# Designing a nanobody against a Cytophagales sulfurtransferase

The target is a sulfurtransferase from Cytophagales.

Target sequence: MSTHTYTDITLPELEELRNQPHTAIVDVRDEWEFDEFNIGGLNIPLPDIRARKAEILPYQTLIVICTNGVRSRVAAKDLRRQAEFQDQTIYHLHGGIIEAVD

Starting nanobody, numbered sequentially like the target: QVQLQESGGGLVQSGGSLRLSCAASRNISSILGMGWYRQAPGNQRELVASIFYLGSTRYVDSVKGRFTISRDIAENTVYLQMNSLNPEDTAVYYCKGFVVEDGDIASYWGKGTQVTVSS

Modelled complex:
């Protein structure tokens, strides 16, 4: 019996995947961080992810990101465990946004 | 940290074109991204266009099809080509750069360049 988990991806893979239909980037950083700099997508801070899940339920594919991958890994694991998200594909940007220049 | 210097602003008639330049003090291939922002009198500063490290670009709806952001890595410069200008584009235009510092994202502003579009 297979177990559904999230899949780690790289930034080049994110750039290809984001253009697919029914796909959303979910940036789980704080609002002030997103306002300062972002690579697009939806901003739902980590503490709010469960309360605001209706905003991301319509998408078939979620790409969860943050600065360095720590907050986004927590969010990806949390979303995967919720019953409403069992059919979606969940990607996680490994190392976060800052891996773009490492 | 990075120092940014804008140039290319000025007075132009409606329908005209300008190209803004933003020269960076360090290699732009080593920064996370750069963006152009503008501020008209009485308004908040707003994003116009941005270019991310991998070359992807984003634009606000009001400038799509008219403005183009690009970069020249060899010259350490980011450009904003502005075509079909109208009076609503009148503003001070600022360049902003984003760098990784201490495992986080820091940002730096240029000093701005005035763009005035006459009717």
């Amino acid at each position: 019996m297979s177990t559904h988990t999230y899949t780690d991806i790289t930034l080049p893979e994110l750039e290809e995947l984001r253009n697919q239909p029914h796909t959303a980037i979910v940036d789980v950083r704080d609002e002030w961080e997103f306002d300062e700099f972002n690579i697009g997508g939806l901003n739902i801070p980590l503490p709010d992810i469960r309360a605001r899940k209706a905003e991301i339920l319509p998408y078939q594919t979620l790409i969860v990101i943050c600065t360095n991958g720590v907050r986004s890994r927590v969010a990806a694991k949390d979303l995967r465990r919720q019953a409403e998200f069992q059919d979606q594909t969940i990607y996680h940007l490994h190392g976060g946004i800052i891996e773009a220049v490492d | 940290q990075v120092q940014l210097q804008e140039s290319g602003g000025g007075l132009v008639q409606s329908g005209g074109s300008l190209r803004l330049s933003c020269a960076a003090s360090r290699n732009i291939s080593s920064i996370l991204g750069m963006g152009w922002y503008r501020q008209a009198p009485g308004n908040q500063r707003e994003l116009v266009a941005s270019i991310f490290y991998l070359g992807s670009t984003r634009y606000v709806d009001s400038v799509k099809g008219r403005f183009t952001i690009s970069r020249d890595i060899a010259e350490n410069t980011v450009y904003l080509q502005m075509n079909s200008l109208n009076p609503e584009d009148t503003a001070v235009y600022y360049c902003k750069g984003f760098v990784v510092e201490d495992g986080d994202i820091a940002s730096y502003w240029g000093k701005g360049t005035q763009v005035t579009v006459s009717s």

All structures and binding effects here are computed, not measured.

## CDR3 and neighbouring CDR1

The binder's G103, in CDR3, only grazes target T67 and I98. How does binding shift, if at all, with G103N?

Prediction: It doesn't shift appreciably, so the starting design remains the reference, the best design so far. The asparagine rests against target N68, and binder L54 picks up target E15, but neither contact seems to add much.

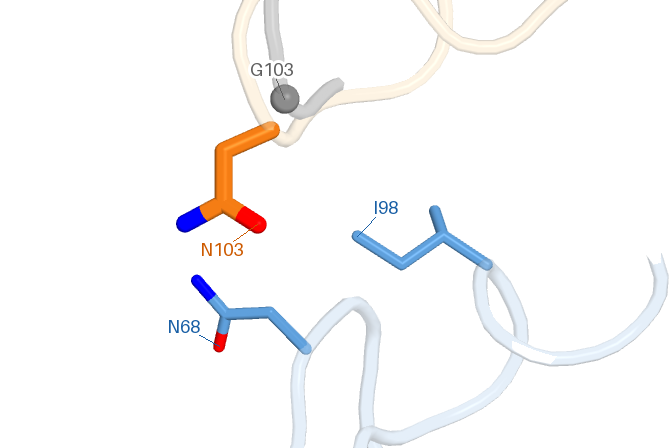
G103N near target N68 and I98, with the old side chain gray, the new one orange and target residues blue. Dashes in these pictures mark polar contacts in a single prediction; the text counts only contacts that most of the models share.

In CDR1, binder I31 lightly brushes target V101. Could I31F weaken the interaction?

Prediction: Unlikely; it should strengthen it, and this variant becomes the reference. The phenylalanine makes just as little contact with V101, so the contacts do not explain the gain.

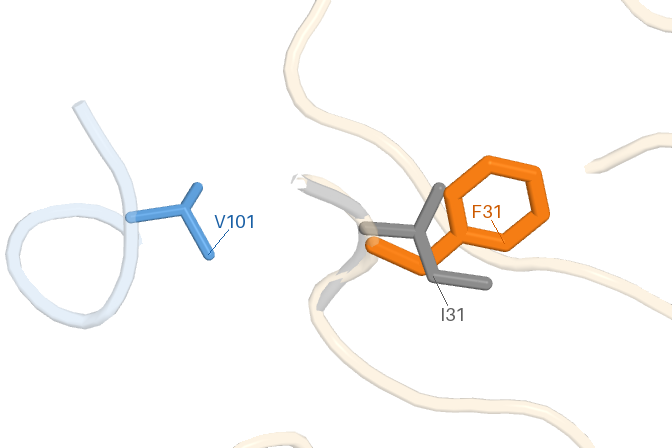
I31F beside target V101.

Binder V100, in CDR3, lies against the target's hydrophobic I98 and V101. What is V100P likely to do to binding?

Prediction: Likely little, and the reference stands. Proline touches the same residues, suggesting that its small nonpolar ring can stand in for valine.

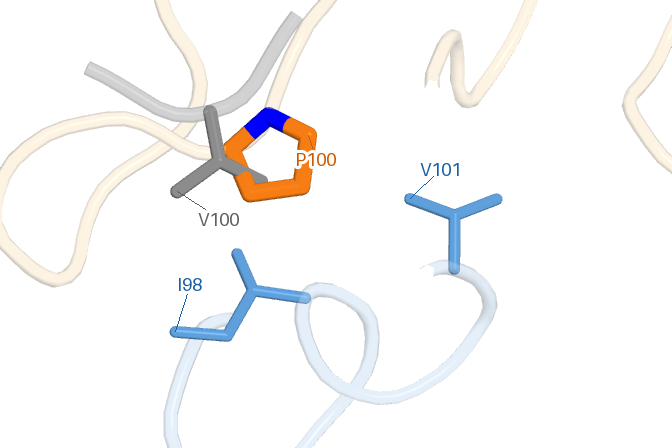
V100P against target I98 and V101.

## The target's loops around F37, N38 and T67

Binder R58, in CDR2, leans on target N38 and hydrogen-bonds to both its side chain and its backbone. Is binding diminished in the R58M variant?

Prediction: Yes, diminished, and the mutation is dropped. Methionine finds no lasting contact with the target. It is long and flexible like arginine, but lacks the hydrogen-bond donors that this polar loop probably needs.

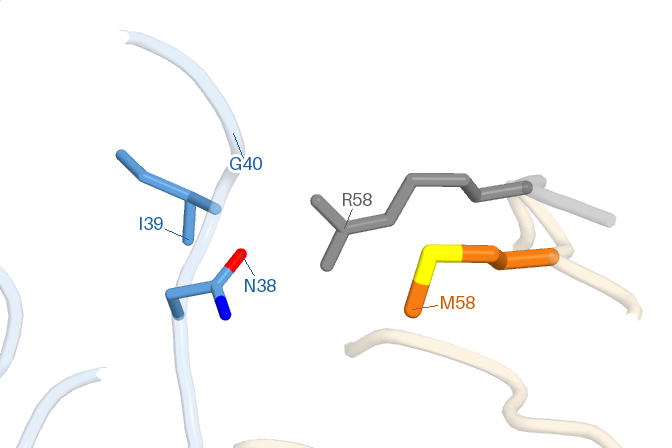
R58M near target N38, I39 and G40.

Binder I105, in CDR3, nestles against target F37 and T67. Would you expect I105Y to destabilise the complex?

Prediction: Yes, it is likely much less stable, so isoleucine stays. Tyrosine keeps T67 but loses F37, and binder R58 loses its bond to the target N38 backbone. Binder L32 gains target I98, and binder D104 escapes the like charge of target E33, but these do not compensate. The large polar ring may not fit a spot suited to isoleucine.

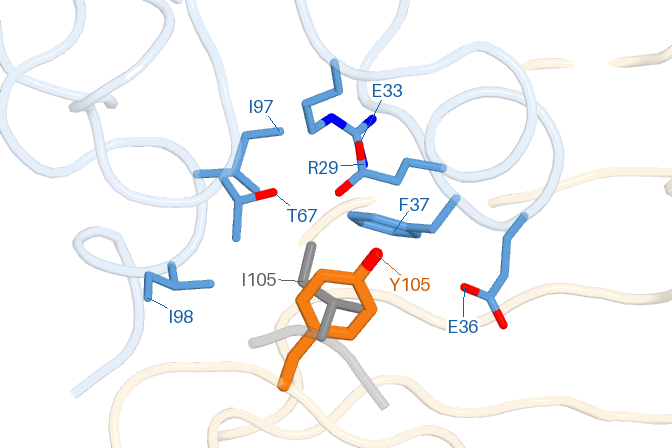
I105Y among target residues including F37, T67 and I98.

Binder L54, in CDR2, touches target L11, while binder I105 meets target F37 and T67. How does binding shift with L54F/I105L?

Prediction: It shifts sharply downward, and neither mutation is kept. F54 spreads over target L11, P12 and E15, but L105 loses F37 and only skims target T67 and I98. Binder R58 again loses its backbone bond. Leucine differs from isoleucine only in branching, so shape may matter at 105, though L54F could share the blame.

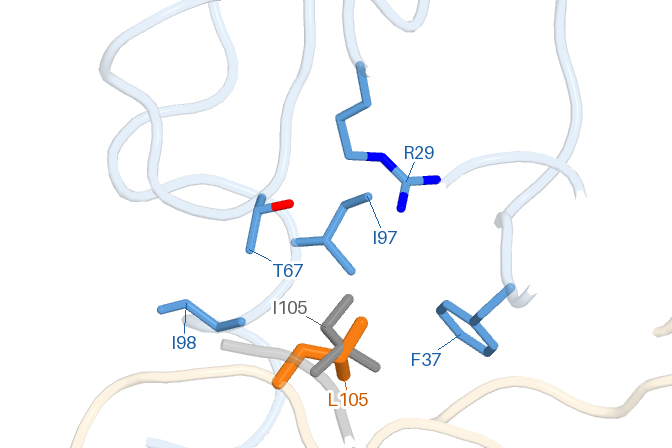
I105L near target F37, T67 and I98.

Binder Y53, in CDR2, covers target L11, A100 and V101, and binder F98, in CDR3, lies on target E36 and F37. Could Y53M/F98Y weaken the interaction?

Prediction: Yes, it likely weakens it, so the reference holds. M53 gives up L11. Y98 keeps F37 and trades its packing on E36 for a hydrogen bond to that residue's backbone. The lost nonpolar contact may outweigh the bond, but the two effects cannot be separated.

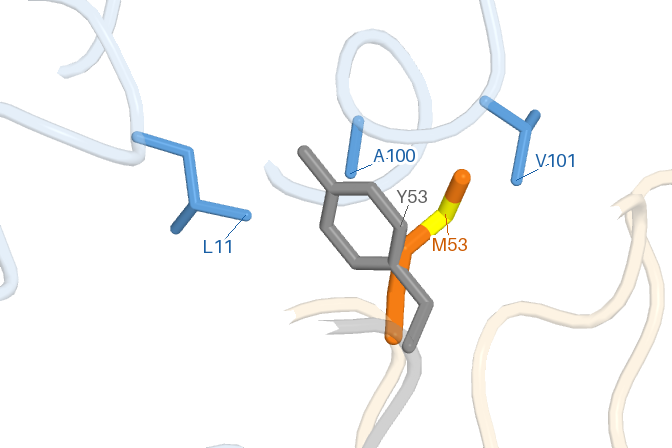
Y53M beside target L11, A100 and V101.

Binder S30, in CDR1, has only a glancing contact with target V101, while binder I105 sits on target F37 and T67. What is S30I/I105R likely to do to binding?

Prediction: Likely diminish it greatly, and the pair is discarded. The variant has no reliable placement on the target, so its contacts are unknown. A long, charged side chain beside the nonpolar F37 is a plausible cause, although S30I may contribute.

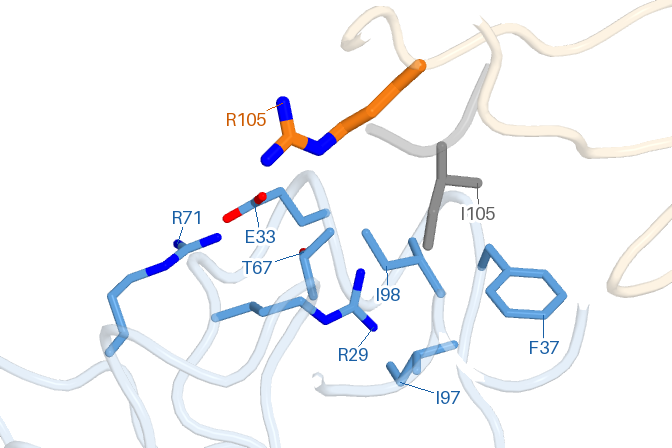
I105R, laid onto the reference's pose, near target R29, F37, T67 and R71.

## CDR3 along target I98, V101 and N68

Binder V100 rests on target I98 and V101, and binder G103 just reaches target T67 and I98. Is binding diminished in the V100P/G103N variant?

Prediction: No; it is enhanced, and both mutations join I31F in the reference. P100 keeps valine's contacts, while N103 lies against target N68 and hydrogen-bonds to it through its own backbone. Neither helped singly, though G103N was tested before I31F was present. Proline restricts the backbone and may hold the loop where this bond can form.

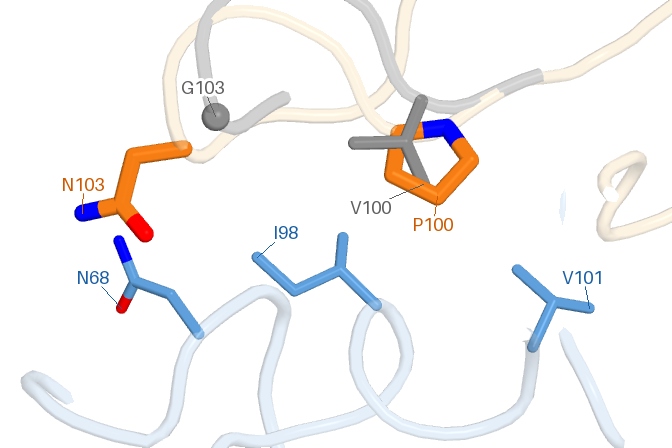
V100P/G103N with target N68, I98 and V101.

Binder S30 sits at the fringe of target V101, and binder P100 contacts target I98 and V101. Would you expect S30R/P100I to destabilise the complex?

Prediction: Yes, it is likely strongly destabilised, and the reference is unchanged. Both new residues touch what the old ones did, but binder N103 loses its backbone bond to target N68. Binder Y53 also loses a hydrogen bond to target E15, and binder L54 slides from E15 to target L11 and P12. This fits the idea that proline organises CDR3, though S30R cannot be ruled out.

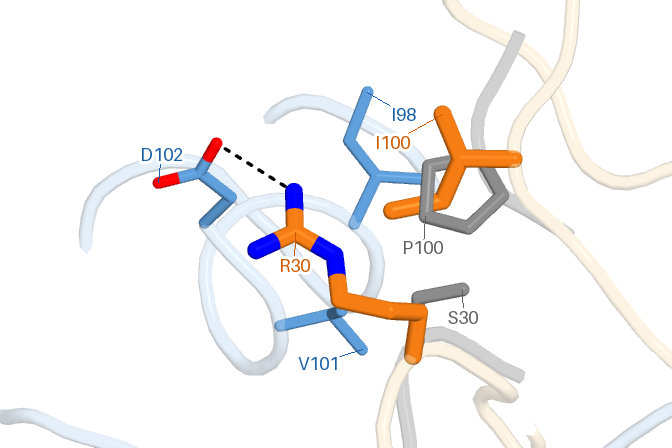
S30R/P100I near target I98, V101 and D102.

## CDR1 and CDR2, from target F37 to E15

Binder F52, in CDR2, presses on target F37. How does binding shift with F52I?

Prediction: It shifts upward, and F52I enters the reference. Isoleucine keeps F37 and also reaches target I39. A compact, branched side chain probably fits these two hydrophobic residues better than a flat ring.

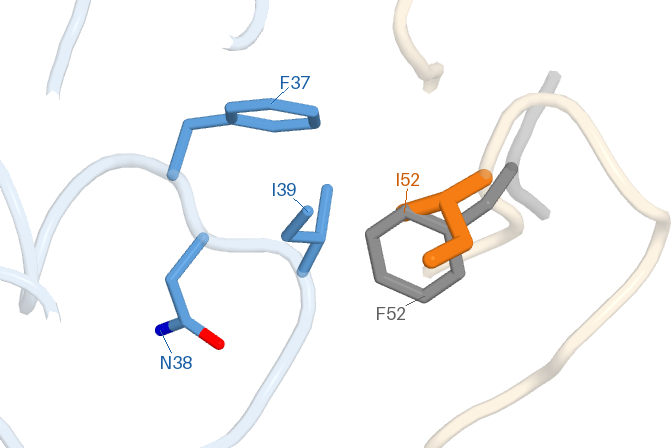
F52I beside target F37, N38 and I39.

Binder L32, in CDR1, sits among target F37, I97, I98 and V101. Could L32F weaken the interaction?

Prediction: Yes, it likely weakens it severely, so leucine stays. The ring keeps F37 and I97 but exchanges I98 and V101 for target I39 and A100. Binder I52 loses both F37 and I39, and binder L54 loses target E15. The extra bulk appears to push CDR2 off its contacts.

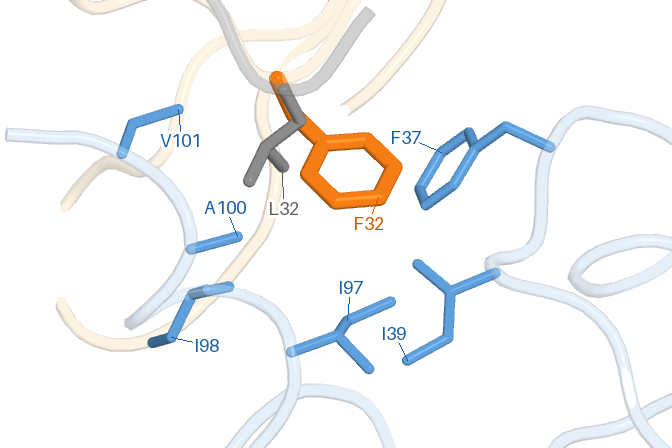
L32F among target F37, I39, I97, I98, A100 and V101.

Binder L54 now lies against E15, on a target helix. What is L54K likely to do to binding?

Prediction: Likely nothing of note, and the reference keeps leucine. Lysine rests on E15 too, but forms no salt bridge in the model. An opposite charge nearby evidently does not guarantee a gain.

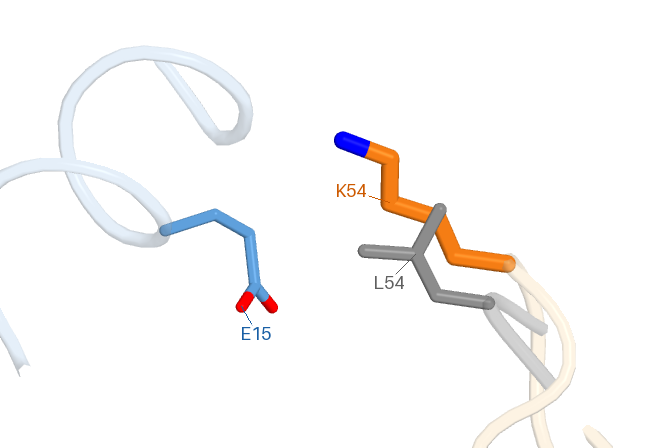
L54K beside target E15.

## Around target F37 and the I97–I98 helix

Binder R58 hydrogen-bonds to target N38, and binder F98 lies across target E36 and F37. Is binding diminished in the R58H/F98Y variant?

Prediction: Yes, diminished, and both are left out. Y98 keeps both contacts and adds a hydrogen bond to the E36 backbone, while H58 has no stable partner. Histidine can donate hydrogen bonds but may be too short here. That would agree with R58M, though F98Y is never tested alone.

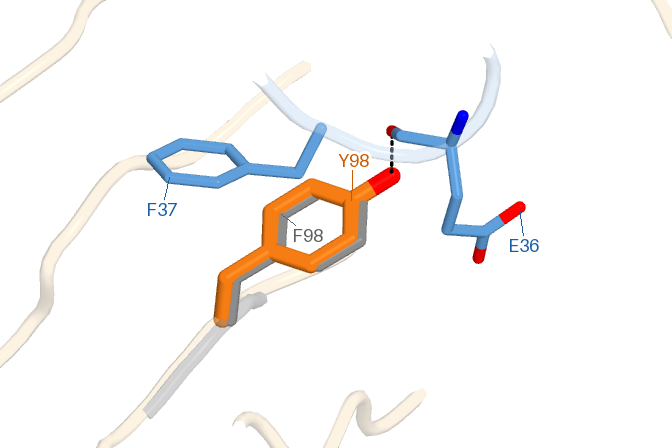
F98Y against target E36 and F37.

Binder L54 touches target E15, and binder I105 touches target F37 and T67. Would you expect L54S/I105T to destabilise the complex?

Prediction: Yes, its stability likely falls a long way, so the reference stands. S54 hardly reaches E15, and T105 loses F37, merely brushing target T67 and I98. Threonine is branched like isoleucine but smaller and polar. Both mutations remove nonpolar surface, and either could be costly.

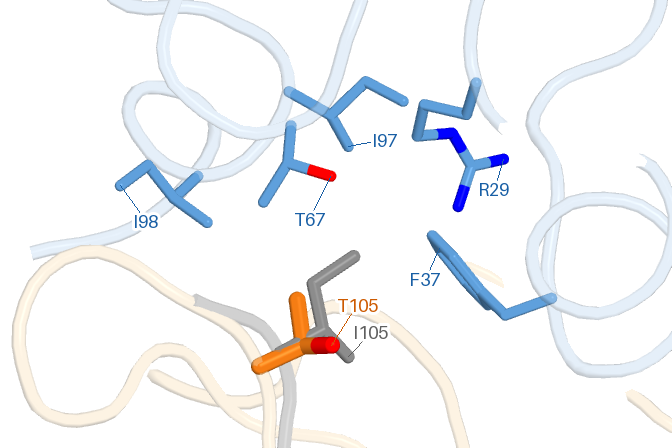
I105T near target F37, T67 and I98.

Binder P100 meets target I98 and V101, and binder I105 meets target F37 and T67. How does binding shift with P100W/I105M?

Prediction: It shifts steeply downward, and the variant is set aside. No dependable bound arrangement emerges. Tryptophan may crowd the loop, and flexible methionine may not reproduce isoleucine's shape, but both explanations are conjecture.

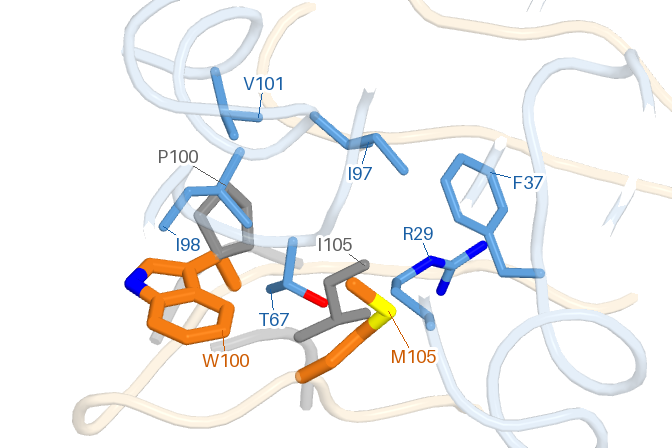
P100W/I105M near target F37, T67, I98 and V101.

Binder L32 contacts target F37, I97, I98 and V101, sharing the last two with binder P100. Could L32T/P100G weaken the interaction?

Prediction: Yes, it likely weakens it greatly, and neither is adopted. The model cannot place this variant with confidence. Threonine offers less nonpolar surface and glycine loosens the backbone, so together they may leave this hydrophobic patch poorly covered.

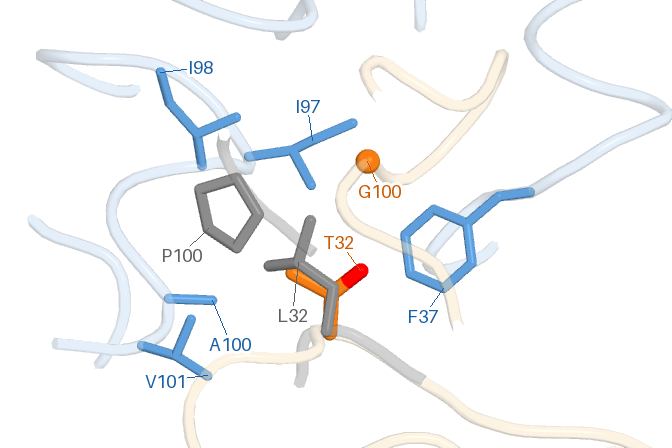
L32T/P100G, laid onto the reference's pose, near target F37, I97, I98 and V101.

Binder L32 occupies that same patch, while binder D104, in CDR3, sits near the like charge of target E33. What is L32F/D104E likely to do to binding?

Prediction: Likely diminish it heavily, leaving the reference in place. E104 hydrogen-bonds to target N68, but F32 again loses target I98 and V101, and binder I52 loses target F37. L32F alone causes a similarly large drop, so it probably accounts for this one. The value of D104E remains unknown.

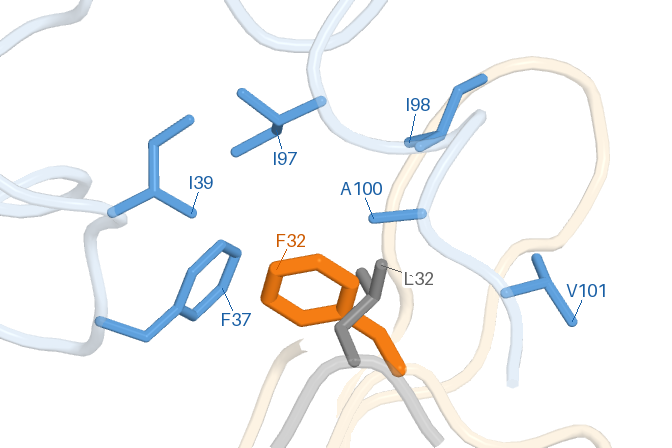
L32F within the patch of target F37, I39, I97, I98, A100 and V101.

Binder F98 spans target E36 and F37. Is binding diminished in the F98T variant?

Prediction: Yes, diminished, so phenylalanine stays. Threonine touches only F37. Binder K96 gains a hydrogen bond to the E36 backbone, but binder L32 loses target I98, and binder I105 shifts from F37 to I98. The ring probably both covers the target and supports its neighbours' packing.

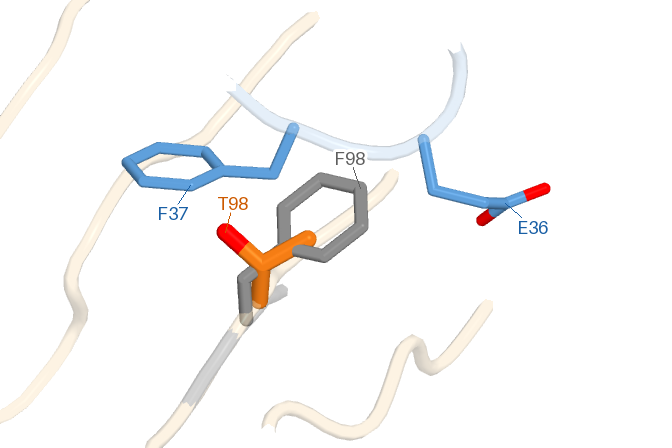
F98T beside target E36 and F37.

## What the target wants from a binder

The best design carries I31F/F52I/V100P/G103N. It is predicted to bind far better than the start, with a confidently modelled interface.

Its sequence: QVQLQESGGGLVQSGGSLRLSCAASRNISSFLGMGWYRQAPGNQRELVASIIYLGSTRYVDSVKGRFTISRDIAENTVYLQMNSLNPEDTAVYYCKGFVPEDNDIASYWGKGTQVTVSS

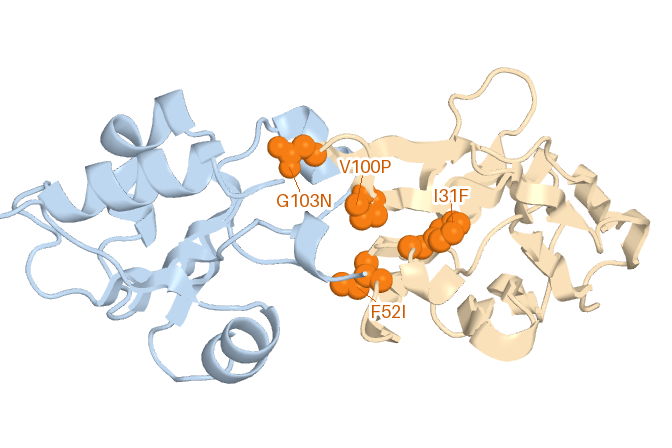
The whole final complex, with the target pale blue, the binder pale orange and side chains that differ from the start as orange spheres.

The predictions favor closely fitted nonpolar side chains around target F37: leucine at binder position 32, isoleucine at 52 and 105, and phenylalanine at 98. L32 also covers target I97, I98 and V101, and I52 reaches target I39. In CDR3 they favor P100 and N103 together, with a backbone hydrogen bond to target N68. Phenylalanine is preferred at binder position 31, for reasons the contacts leave open.

Among the polar contacts, the predictions favor keeping binder R58 for its hydrogen bond to target N38. Binder Y53 packs on target L11, I39 and A100 and bonds to target E15, while binder K96 forms a salt bridge with target E36, though neither is tested alone. Binder position 54 accepts leucine or lysine.

The predictions argue against an aromatic ring at binder position 32, a small polar residue at 98, and side chains at 58 that cannot bond to target N38. Every variant that replaces binder I105 fares far worse, although only tyrosine is tried by itself. On this target, a new hydrogen bond seems unlikely to make up for disturbed packing around F37.